# A nanobody against a bacterial S-adenosylmethionine decarboxylase

The surface covered here is built mostly from two helices. The first offers A19, L20, Y26, K29, S30, E33 and R37, flanked by loop residues P17 and D23. The second offers E95, Y96, V98, E99 and A100, then runs through a short loop, Q102 and P103, into a strand carrying E104 and Y106. It is a mixed surface: greasy patches, exposed rings and several charges of both signs. It belongs to the proenzyme of S-adenosylmethionine decarboxylase from Bacteria, an enzyme that feeds polyamine synthesis. The binder is a nanobody, a single antibody domain that makes contact through three loops, CDR1 to CDR3.

Every structure and every outcome described below was computed; none was measured at the bench.

Target: MGKALGRHILLELSGCPYALLNDVEYVRKSLLEAAERAQVTIISDSFNMFNPHGVSGMVIIAESHISIHTWPEYGYAAIDVFTCGDSALPERAVEYLVEAFQPEEYTTYVVKRGILREEIPQAACEIDTRRVSCAG

Starting binder: QVQLQESGGGLVQAGGSLRLSCAASGSISNIASMGWYRQAPGKQRELLASILSSGRTHYADSVKDRFTISRDNAKNTVYLQINSLKPEDTAVYYCNSFVKPEELPFTHYWGQGTQVTVSS

The two are predicted to dock like this:
């Protein structure tokens, strides 16, 4: 049973070629392809190129988002892939993004988001909790 | 393991052209991309062009109107056509492959390099 609403994969890319990280269209196309590989539904995207270098951008998906910020001057990119639902395959986005940006090293961190309490108070209304005024 | 052999470098006058070749051998089934880099004396190695296994290409801004990367899958060879050469293009040109071995992380493999010298 999925007790968490979503999975948030943080991807650290180090030692990437400058030219790949400093090309806004390449970055945009790479995130869009990553979203398709993750079998998520793309809603929209927005990407910005900074002067003299760097790209920040996001792809909004029905399942949440994929985002990136690049520091081409350090060969570094910070990526997050946040998906909900059982059909999304965010690991496939991560693998594609590693392939596309060709880092010397990379690291992932997986965070479960939206961990919800599943216990239902037994005494309906001694329900203690919090300003909840049970009729009772 | 992937082995890369470059060829096609040499001396050329400004405005001229060369075609560099890179043949890949060894464990080539897991190559995710191949590309060309260059390194001039005292500078960092820089990516010029790459081609993904899907066929998608990328070029550095400094060369995108003059250089063309292509691939012959039957020969496991990539080419870099380098046109309208300028003295600042003088460098050692390296072939690179980016490979995902089945139980290892993605890894770069490099050729020995081929010298391109552009005289004015």
């Amino acid at each position: 049973m999925g007790k968490a609403l979503g999975r948030h994969i943080l991807l650290e890319l180090s030692g990437c070629p400058y030219a790949l990280l400093n090309d806004v269209e390449y970055v945009r196309k790479s995130l869009l392809e990553a979203a398709e590989r993750a079998q998520v539904t793309i809603i929209s995207d927005s990407f910005n190129m900074f002067n003299p270098h760097g790209v920040s951008g996001m792809v909004i998906i029905a399942e949440s988002h994929i985002s990136i910020h690049t520091w081409p001057e350090y060969g570094y990119a910070a990526i997050d892939v946040f998906t909900c639902g059982d059909s999304a395959l965010p690991e496939r986005a991560v693998e594609y993004l590693v392939e596309a940006f060709q880092p010397e090293e990379y690291t992932t961190y997986v965070v479960k988001r939206g961990i919800l309490r599943e216990e239902i108070p037994q005494a309906a209304c001694e329900i203690d909790t919090r300003r909840v005024s049970c009729a009772g | 393991q992937v082995q890369l052999q470059e060829s096609g470098g040499g001396l050329v006058q400004a405005g001229g052209s060369l075609r560099l070749s890179c043949a890949a051998s060894g464990s080539i089934s897991n190559i995710a991309s191949m590309g060309w880099y260059r390194q001039a004396p005292g500078k960092q190695r820089e990516l010029l062009a790459s081609i993904l296994s899907s066929g998608r290409t990328h070029y550095a801004d400094s060369v995108k109107d003059r250089f063309t990367i292509s691939r012959d899958n039957a020969k496991n060879t990539v080419y870099l056509q380098i046109n309208s050469l300028k003295p600042e293009d003088t460098a050692v040109y390296y072939c690179n492959s980016f490979v995902k071995p089945e139980e290892l992380p993605f890894t770069h493999y490099w050729g020995q390099g081929t010298q391109v010298t552009v005289s004015s």

Residues are numbered sequentially along each chain, not by an antibody scheme. In the starting model, CDR3 lay along the second helix and the strand, with F98, P105, F106 and H108 in contact. CDR2 reached the first helix through R56 and H58, helped by framework residue L47. A32 and S33 of CDR1 met the target's E99 and Q102. Each step below changed one or more binder residues in the template, the best design so far.

## CDR3 along the second helix and the strand

The first step was S33->F/F98->W/F106->L. In the template, S33 hydrogen-bonded to the target's Q102, F98 lay against V98, E99, Q102 and P103, and F106 covered E95, V98, E99 and Y106. The triple variant was far inferior by the score, and the template stayed. The model could not place the new side chains with confidence, so their contacts can't be read, and the blame can't be divided among the three.

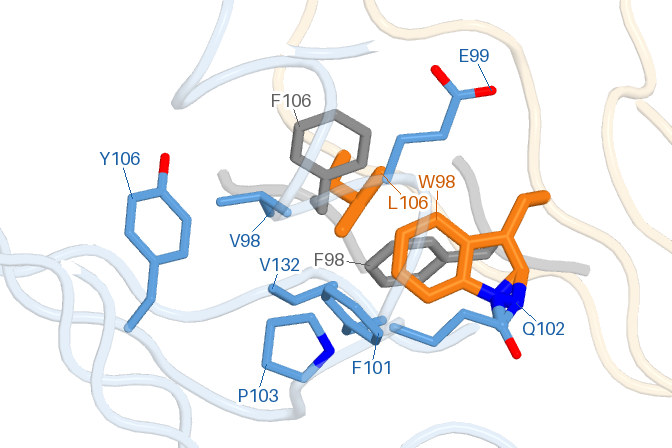
Close-up of F98->W and F106->L, with the old side chains in gray, the new ones in orange and target residues including V98, E99, Q102, P103 and Y106 in blue. Dashes in these pictures mark polar contacts in a single prediction; the description keeps to bonds found in a majority of the models.

Next came F98->L alone, at the same ring resting on V98, E99, Q102 and P103. Its predicted effect was strongly negative, and it was dropped. L98 still reached the target's E99 and Q102 but lost V98 and P103. Binder P105 also lost its contact with the target's Y106, while L52 gained contacts with Y96, E99 and A100. Leucine is smaller than phenylalanine and has no ring, which probably left this patch less well covered.

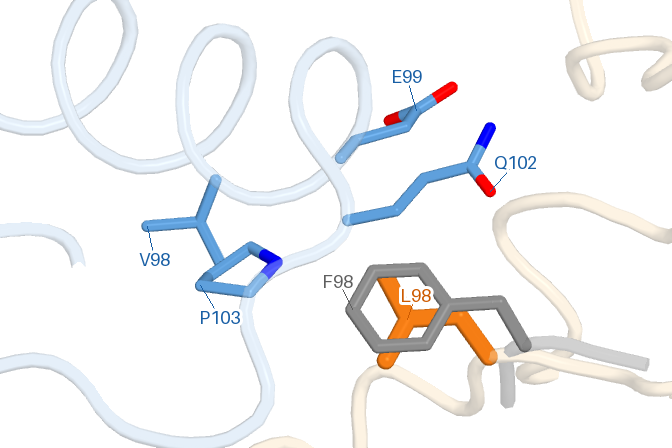
Close-up of F98->L with the target's V98, E99, Q102 and P103.

H108->N changed the histidine whose side chain hydrogen-bonded to the backbone of the target's Q102 and also lay against that residue. Computed binding went down by a large margin, so H108 remained. No reliable position emerged for N108. Asparagine is polar too, but it is smaller and has no aromatic ring, so it may be a poor stand-in.

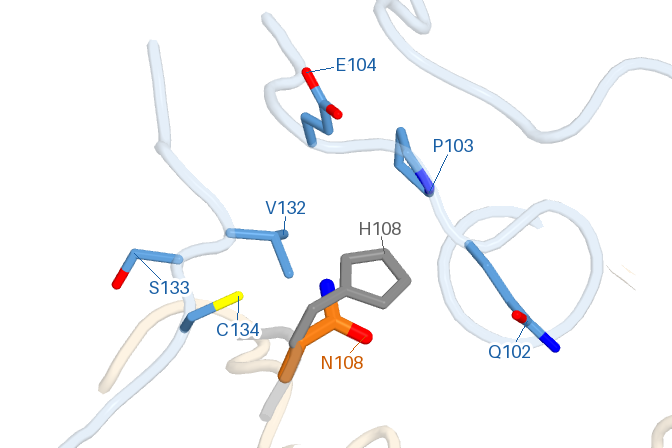
Close-up of H108->N with target residues including Q102, P103 and E104.

P105->Y acted on a proline resting against the target's Y106. Predicted affinity was much lower, and the template again stood. The new tyrosine made only slight contact with the target's Y106. A large ring is perhaps harder to fit here than a compact proline.

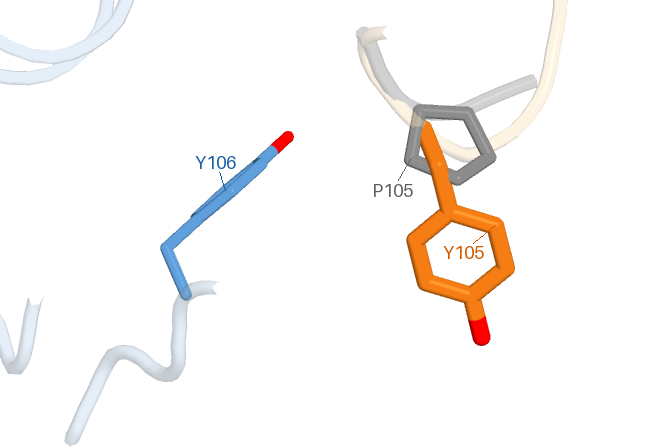
Close-up of P105->Y with the target's Y106.

## CDR2 over the first helix

A32->Y/L52->D/H58->W touched two loops. A32 sat against the target's E99, and L52 came only lightly near Y26, Y96, E99 and Q102. H58 was busier: it lay against A19, L20, D23 and Y26, and hydrogen-bonded to D23 and to the backbone of A19. The modelled interaction became far weaker, and none of the three was kept. Without a trustworthy pose, the cause stays open. One suspect is D52, which put a negative charge in the neighborhood of the target's E99.

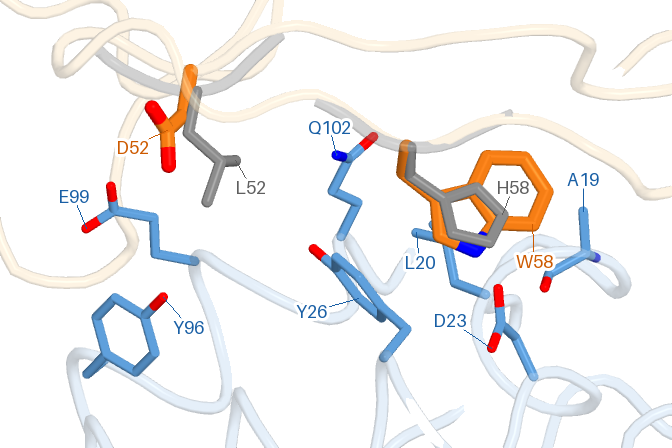
Close-up of H58->W and L52->D, the variant laid onto the earlier design's pose, with target residues including A19, L20, D23, Y26 and E99.

T57->I changed a CDR2 residue with no steady contact to the target. The variant was superior by the score and became the new template. I57 made no steady contact either, so the interface doesn't explain the gain.

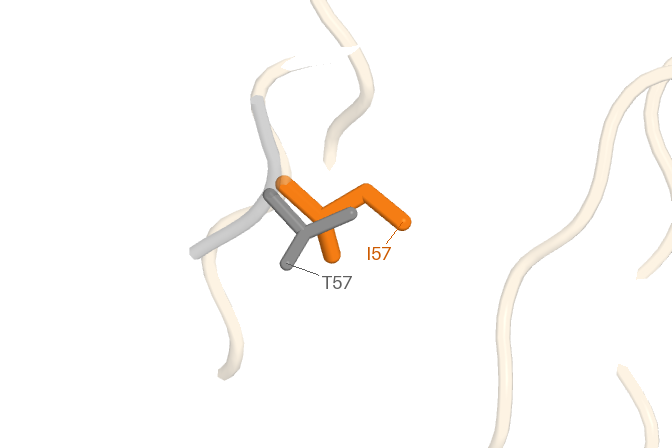
Close-up of T57->I, where no target residue is close enough to be drawn.

## CDR3 from F98 to H108

F98->W/K100->T/H108->D started from that I57 template. F98 kept its patch of V98, E99, Q102 and P103, K100 passed close to the target's E95, and H108 lay against Q102 while hydrogen-bonding to the backbone of both Q102 and P103. Computed binding fell steeply, and the trio was discarded. The new side chains had no dependable placement. K100->T did remove a positive charge near an acidic residue, but its share of the loss can't be separated from the others.

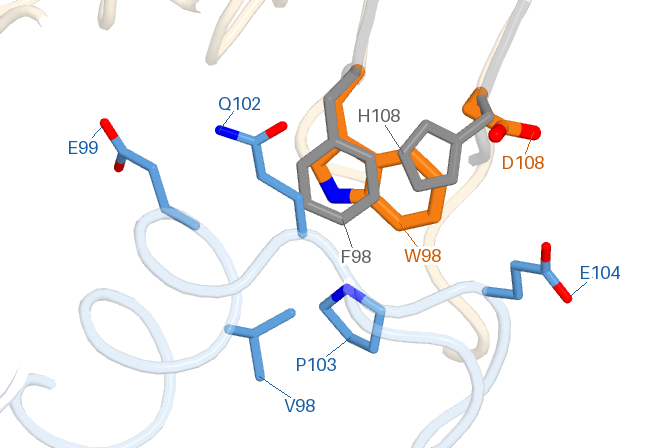
Close-up of F98->W and H108->D, the variant laid onto the earlier design's pose, with target residues including V98, E99, Q102 and P103.

P105->L/F106->Y/T107->Q worked at the far end of the loop. P105 touched the target's Y106, F106 covered E95, V98, E99 and Y106 and made a backbone hydrogen bond to that same tyrosine, and T107 had no steady contact. The predicted effect was close to nil, so the template was left as it was. L105 preserved the contact with the target's Y106. The binder's new Y106 kept all of F106's contacts and added hydrogen bonds to E95 and E99, as its hydroxyl allows, yet the score did not reward the combination.

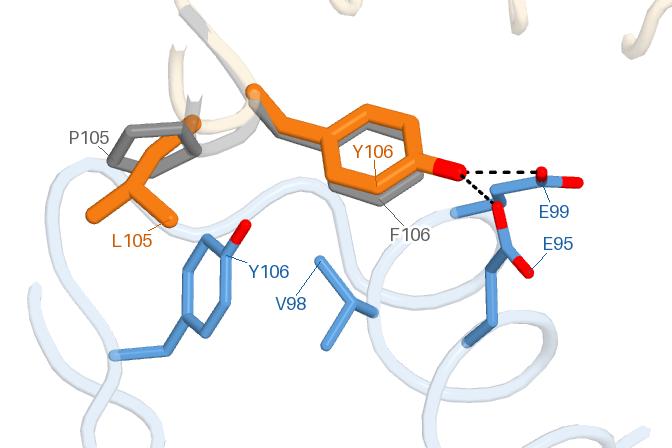
Close-up of F106->Y and P105->L with the target's E95, V98, E99 and Y106.

## Position 56 and its partners in CDR3

R56->K/F98->M/F106->Y joined both loops. R56 lay against the target's Y26 and K29 and hydrogen-bonded to S30, Y96 and the backbone of Y26; F98 and F106 held the patches already described. By the score, the variant was level with the template, which was retained. K56 kept Y26 and K29 but none of the hydrogen bonds, and M98 lost only P103. The binder's Y106 gained a hydrogen bond to E99 and contact with V132, and gave up E95. L52 now met Y96 and A100. Gains and losses may simply have balanced.

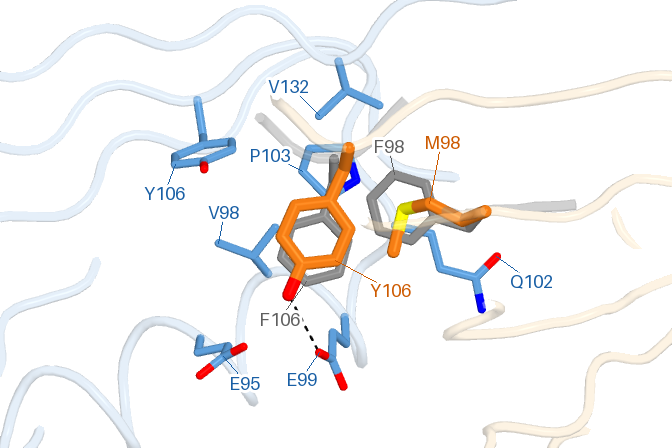
Close-up of F106->Y and F98->M with target residues including E95, V98, E99, Q102 and Y106.

R56->L/F98->L/P105->V changed the same arginine and phenylalanine, along with the proline resting on the target's Y106. Predicted affinity was far lower, and the template held. L56 still covered Y26 and K29, but L98 kept only E99, and V105 merely grazed R130. H108 lost its contacts with Q102, and L47 lost P17. The result echoes the failure of F98->L alone, though the other two substitutions can't be cleared.

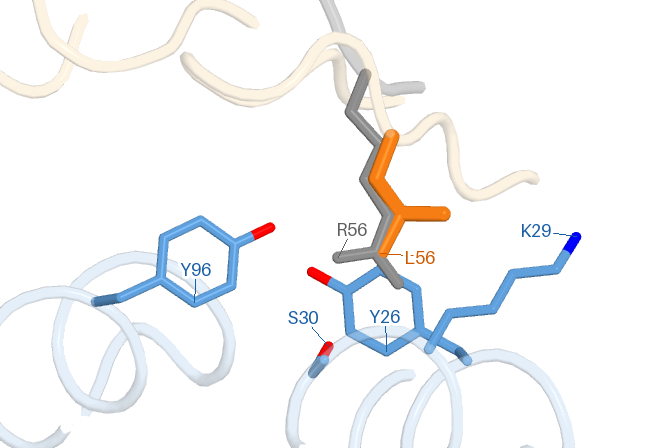
Close-up of R56->L with the target's Y26, K29, S30 and Y96.

R56->M took the arginine position by itself, with the same starting contacts to Y26, K29, S30 and Y96. The modelled interaction got stronger, and M56 joined I57 in the template. Methionine gave up all the hydrogen bonds but kept its place against Y26 and K29, while L52 gained Y96 and A100. Removing a positive charge beside the target's K29 probably helped.

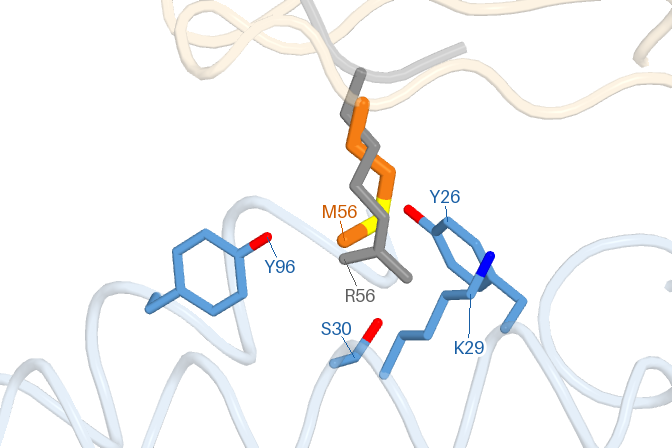
Close-up of R56->M with the target's Y26, K29, S30 and Y96.

## CDR1 at Q102 and CDR3 at Y106

S33->D altered a small CDR1 residue lightly touching the target's Q102. The predicted effect was strongly negative, and S33 stayed. The whole pose shifted: D33 ended near A19, A32 lost E99, S50 lost its hydrogen bond to Q102, and L52 lost Y96. An added negative charge so close to the target's E99 was likely unwelcome.

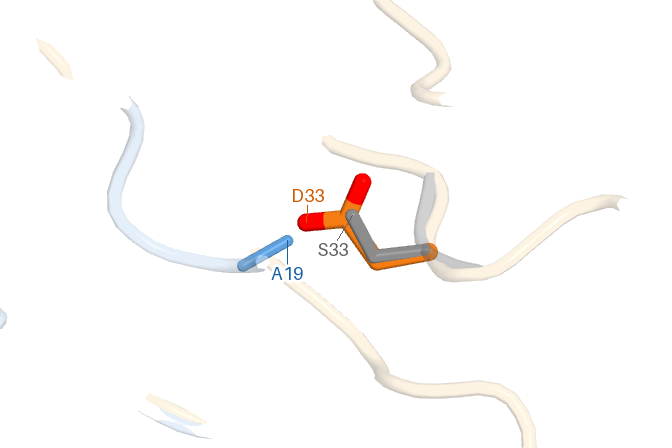
Close-up of S33->D, the old binder laid onto the new pose, with the target's A19.

P105->V isolated the proline facing the target's Y106. It was inferior by the score, by a plain margin, and was not adopted. V105 only skimmed that tyrosine. K100 gained a salt bridge with E95, but S53 lost a hydrogen bond to E99 and F106 lost its contact with E95. The new charge pair evidently did not make up for what was lost.

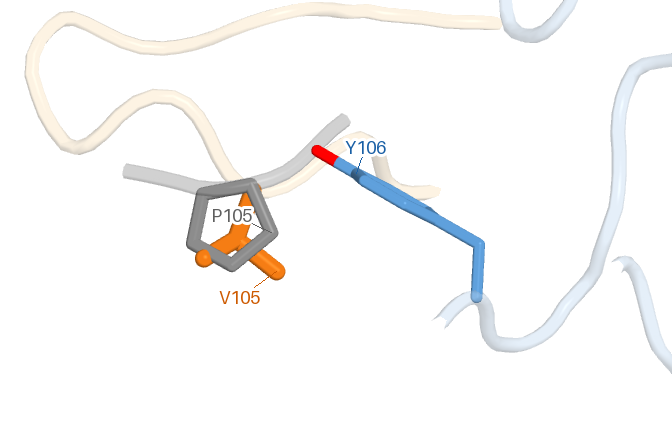
Close-up of P105->V with the target's Y106.

## CDR2 and CDR3 around E99

S54->K/P101->L/F106->Y began with S54 lightly near the target's R37 and Y96, P101 without steady contact, and F106 on E95, V98, E99 and Y106. Computed binding went up, and all three entered the template. K54 lay against R37 and Y96 and formed a salt bridge with E99, an attraction that may outweigh its closeness to the like-charged R37. The binder's Y106 hydrogen-bonded to E99 but let go of E95, and L101 still touched nothing steadily. Which substitution mattered most is unknown.

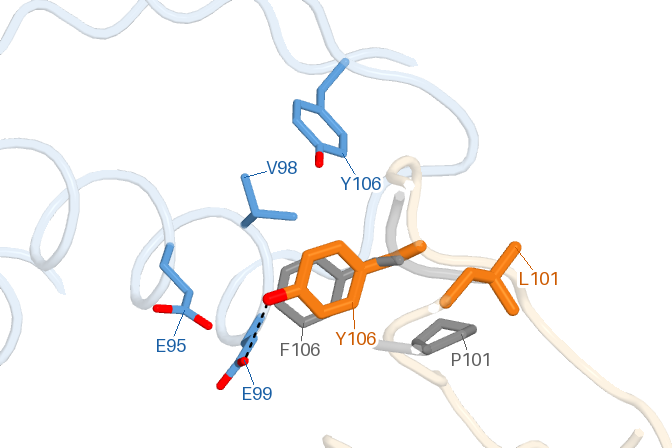
Close-up of F106->Y and P101->L with the target's E95, V98, E99 and Y106.

A32->H/P105->F/Y106->H changed the alanine against the target's E99, the proline against its Y106, and the new tyrosine that touched V98, E99 and Y106. The variant was far inferior by the score, and all three were dropped. H32 did hydrogen-bond to E99, but H106 lost E99 altogether, and F105 kept only a backbone hydrogen bond to the target's Y106. Binder E103 also came close to the target's E95, a pairing of like charges that probably hurt.

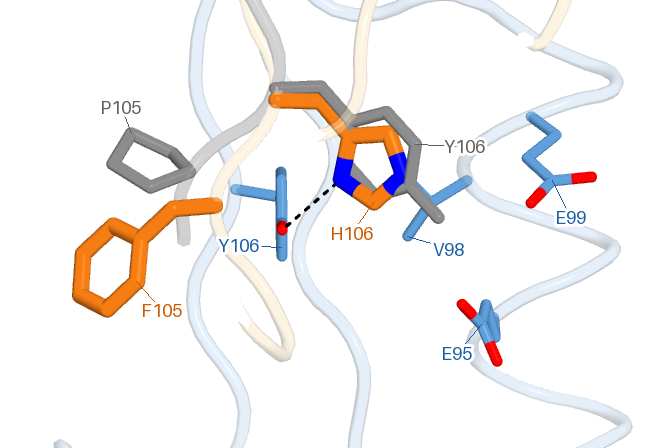
Close-up of Y106->H and P105->F with the target's E95, V98, E99 and Y106.

## CDR1 and CDR2 at either end of the site

I28->T/S33->A/H58->W combined a residue with no steady contact, the serine lightly touching Q102, and the histidine on A19, L20, D23 and Y26. Predicted affinity was higher, and the trio was carried forward. W58 lay against A19, L20 and Y26 and kept a hydrogen bond to D23, though it lost the one to the backbone of A19. A33 rested on Q102, T28 touched nothing steadily, and P105 lost the target's Y106. Tryptophan's larger aromatic surface plausibly suits the greasy patch on the first helix, but the gain belongs to the set.

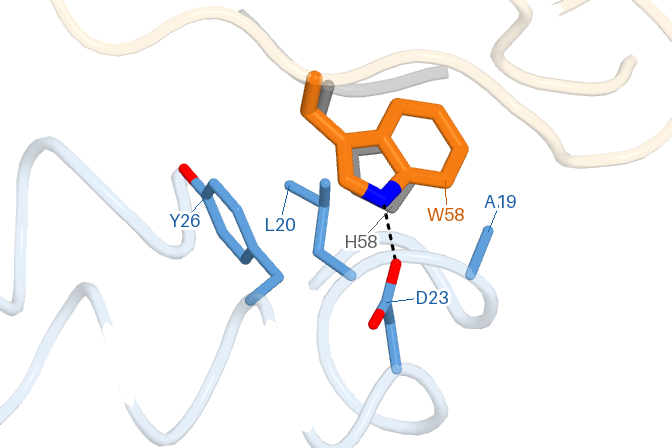
Close-up of H58->W with the target's A19, L20, D23 and Y26.

A33->Y enlarged the alanine that had just settled against Q102. The modelled interaction became far weaker, and A33 stayed. Y33 both touched and hydrogen-bonded to Q102, and H108 gained a hydrogen bond to the backbone of P103, so the contacts don't explain the loss. Crowding by the bulkier side chain is one possibility.

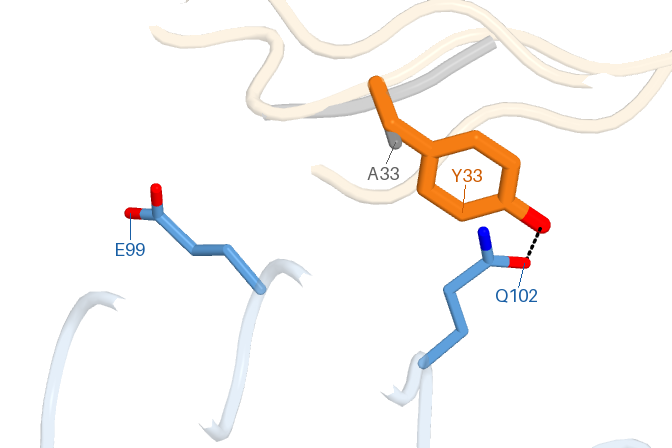
Close-up of A33->Y with the target's E99 and Q102.

## The final design

The best design was therefore the template carrying I28->T, S33->A, S54->K, R56->M, T57->I, H58->W, P101->L and F106->Y. It was far superior to the starting binder by the score, and its interface was modelled with confidence.

Final binder: QVQLQESGGGLVQAGGSLRLSCAASGSTSNIAAMGWYRQAPGKQRELLASILSKGMIWYADSVKDRFTISRDNAKNTVYLQINSLKPEDTAVYYCNSFVKLEELPYTHYWGQGTQVTVSS

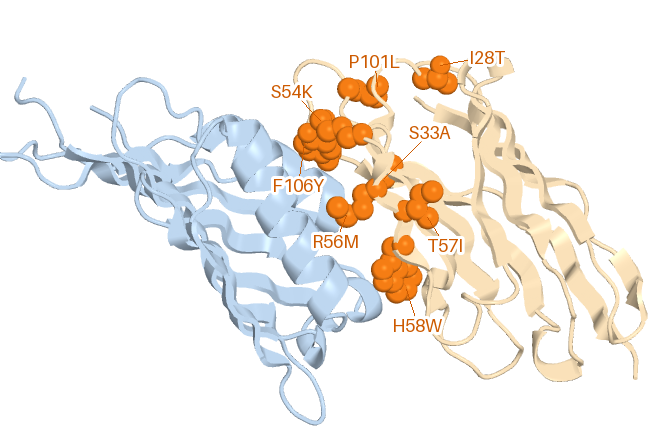
The whole final complex, with the target in pale blue, the binder in pale orange and the side chains that differ from the start as orange spheres.

## What this target wants from a binder

The predictions favor a broad aromatic side chain at 98, over the target's V98, E99, Q102 and P103. Leucine failed there alone, tryptophan failed in two combinations, and methionine was tolerated in one. They also favor histidine at 108, since asparagine failed alone and aspartate failed in company.

Against the first helix, an uncharged, flexible side chain at 56 suits Y26 and K29; methionine is the clearest case, having won alone. Tryptophan at 58 looks promising over A19, L20 and Y26, though it appeared in one losing set as well as the winning one. Isoleucine at 57 helped alone, for reasons the contacts don't show.

Around E99, a lysine at 54 and a tyrosine at 106 offer a positive charge and a hydrogen bond, but they were credited only as part of a set, and tyrosine at 106 had twice been neutral in other sets. Extra negative charge near E95 and E99 is best avoided.

CDR1 appears to want small residues: alanine at 32, and alanine or serine at 33, where aspartate and tyrosine each failed alone. Proline at 105 is worth keeping, since tyrosine and valine both scored lower alone, even though its contact with the target's Y106 is absent from the final model. More contacts did not always mean a better prediction, and only an experiment could show whether any of these designs binds.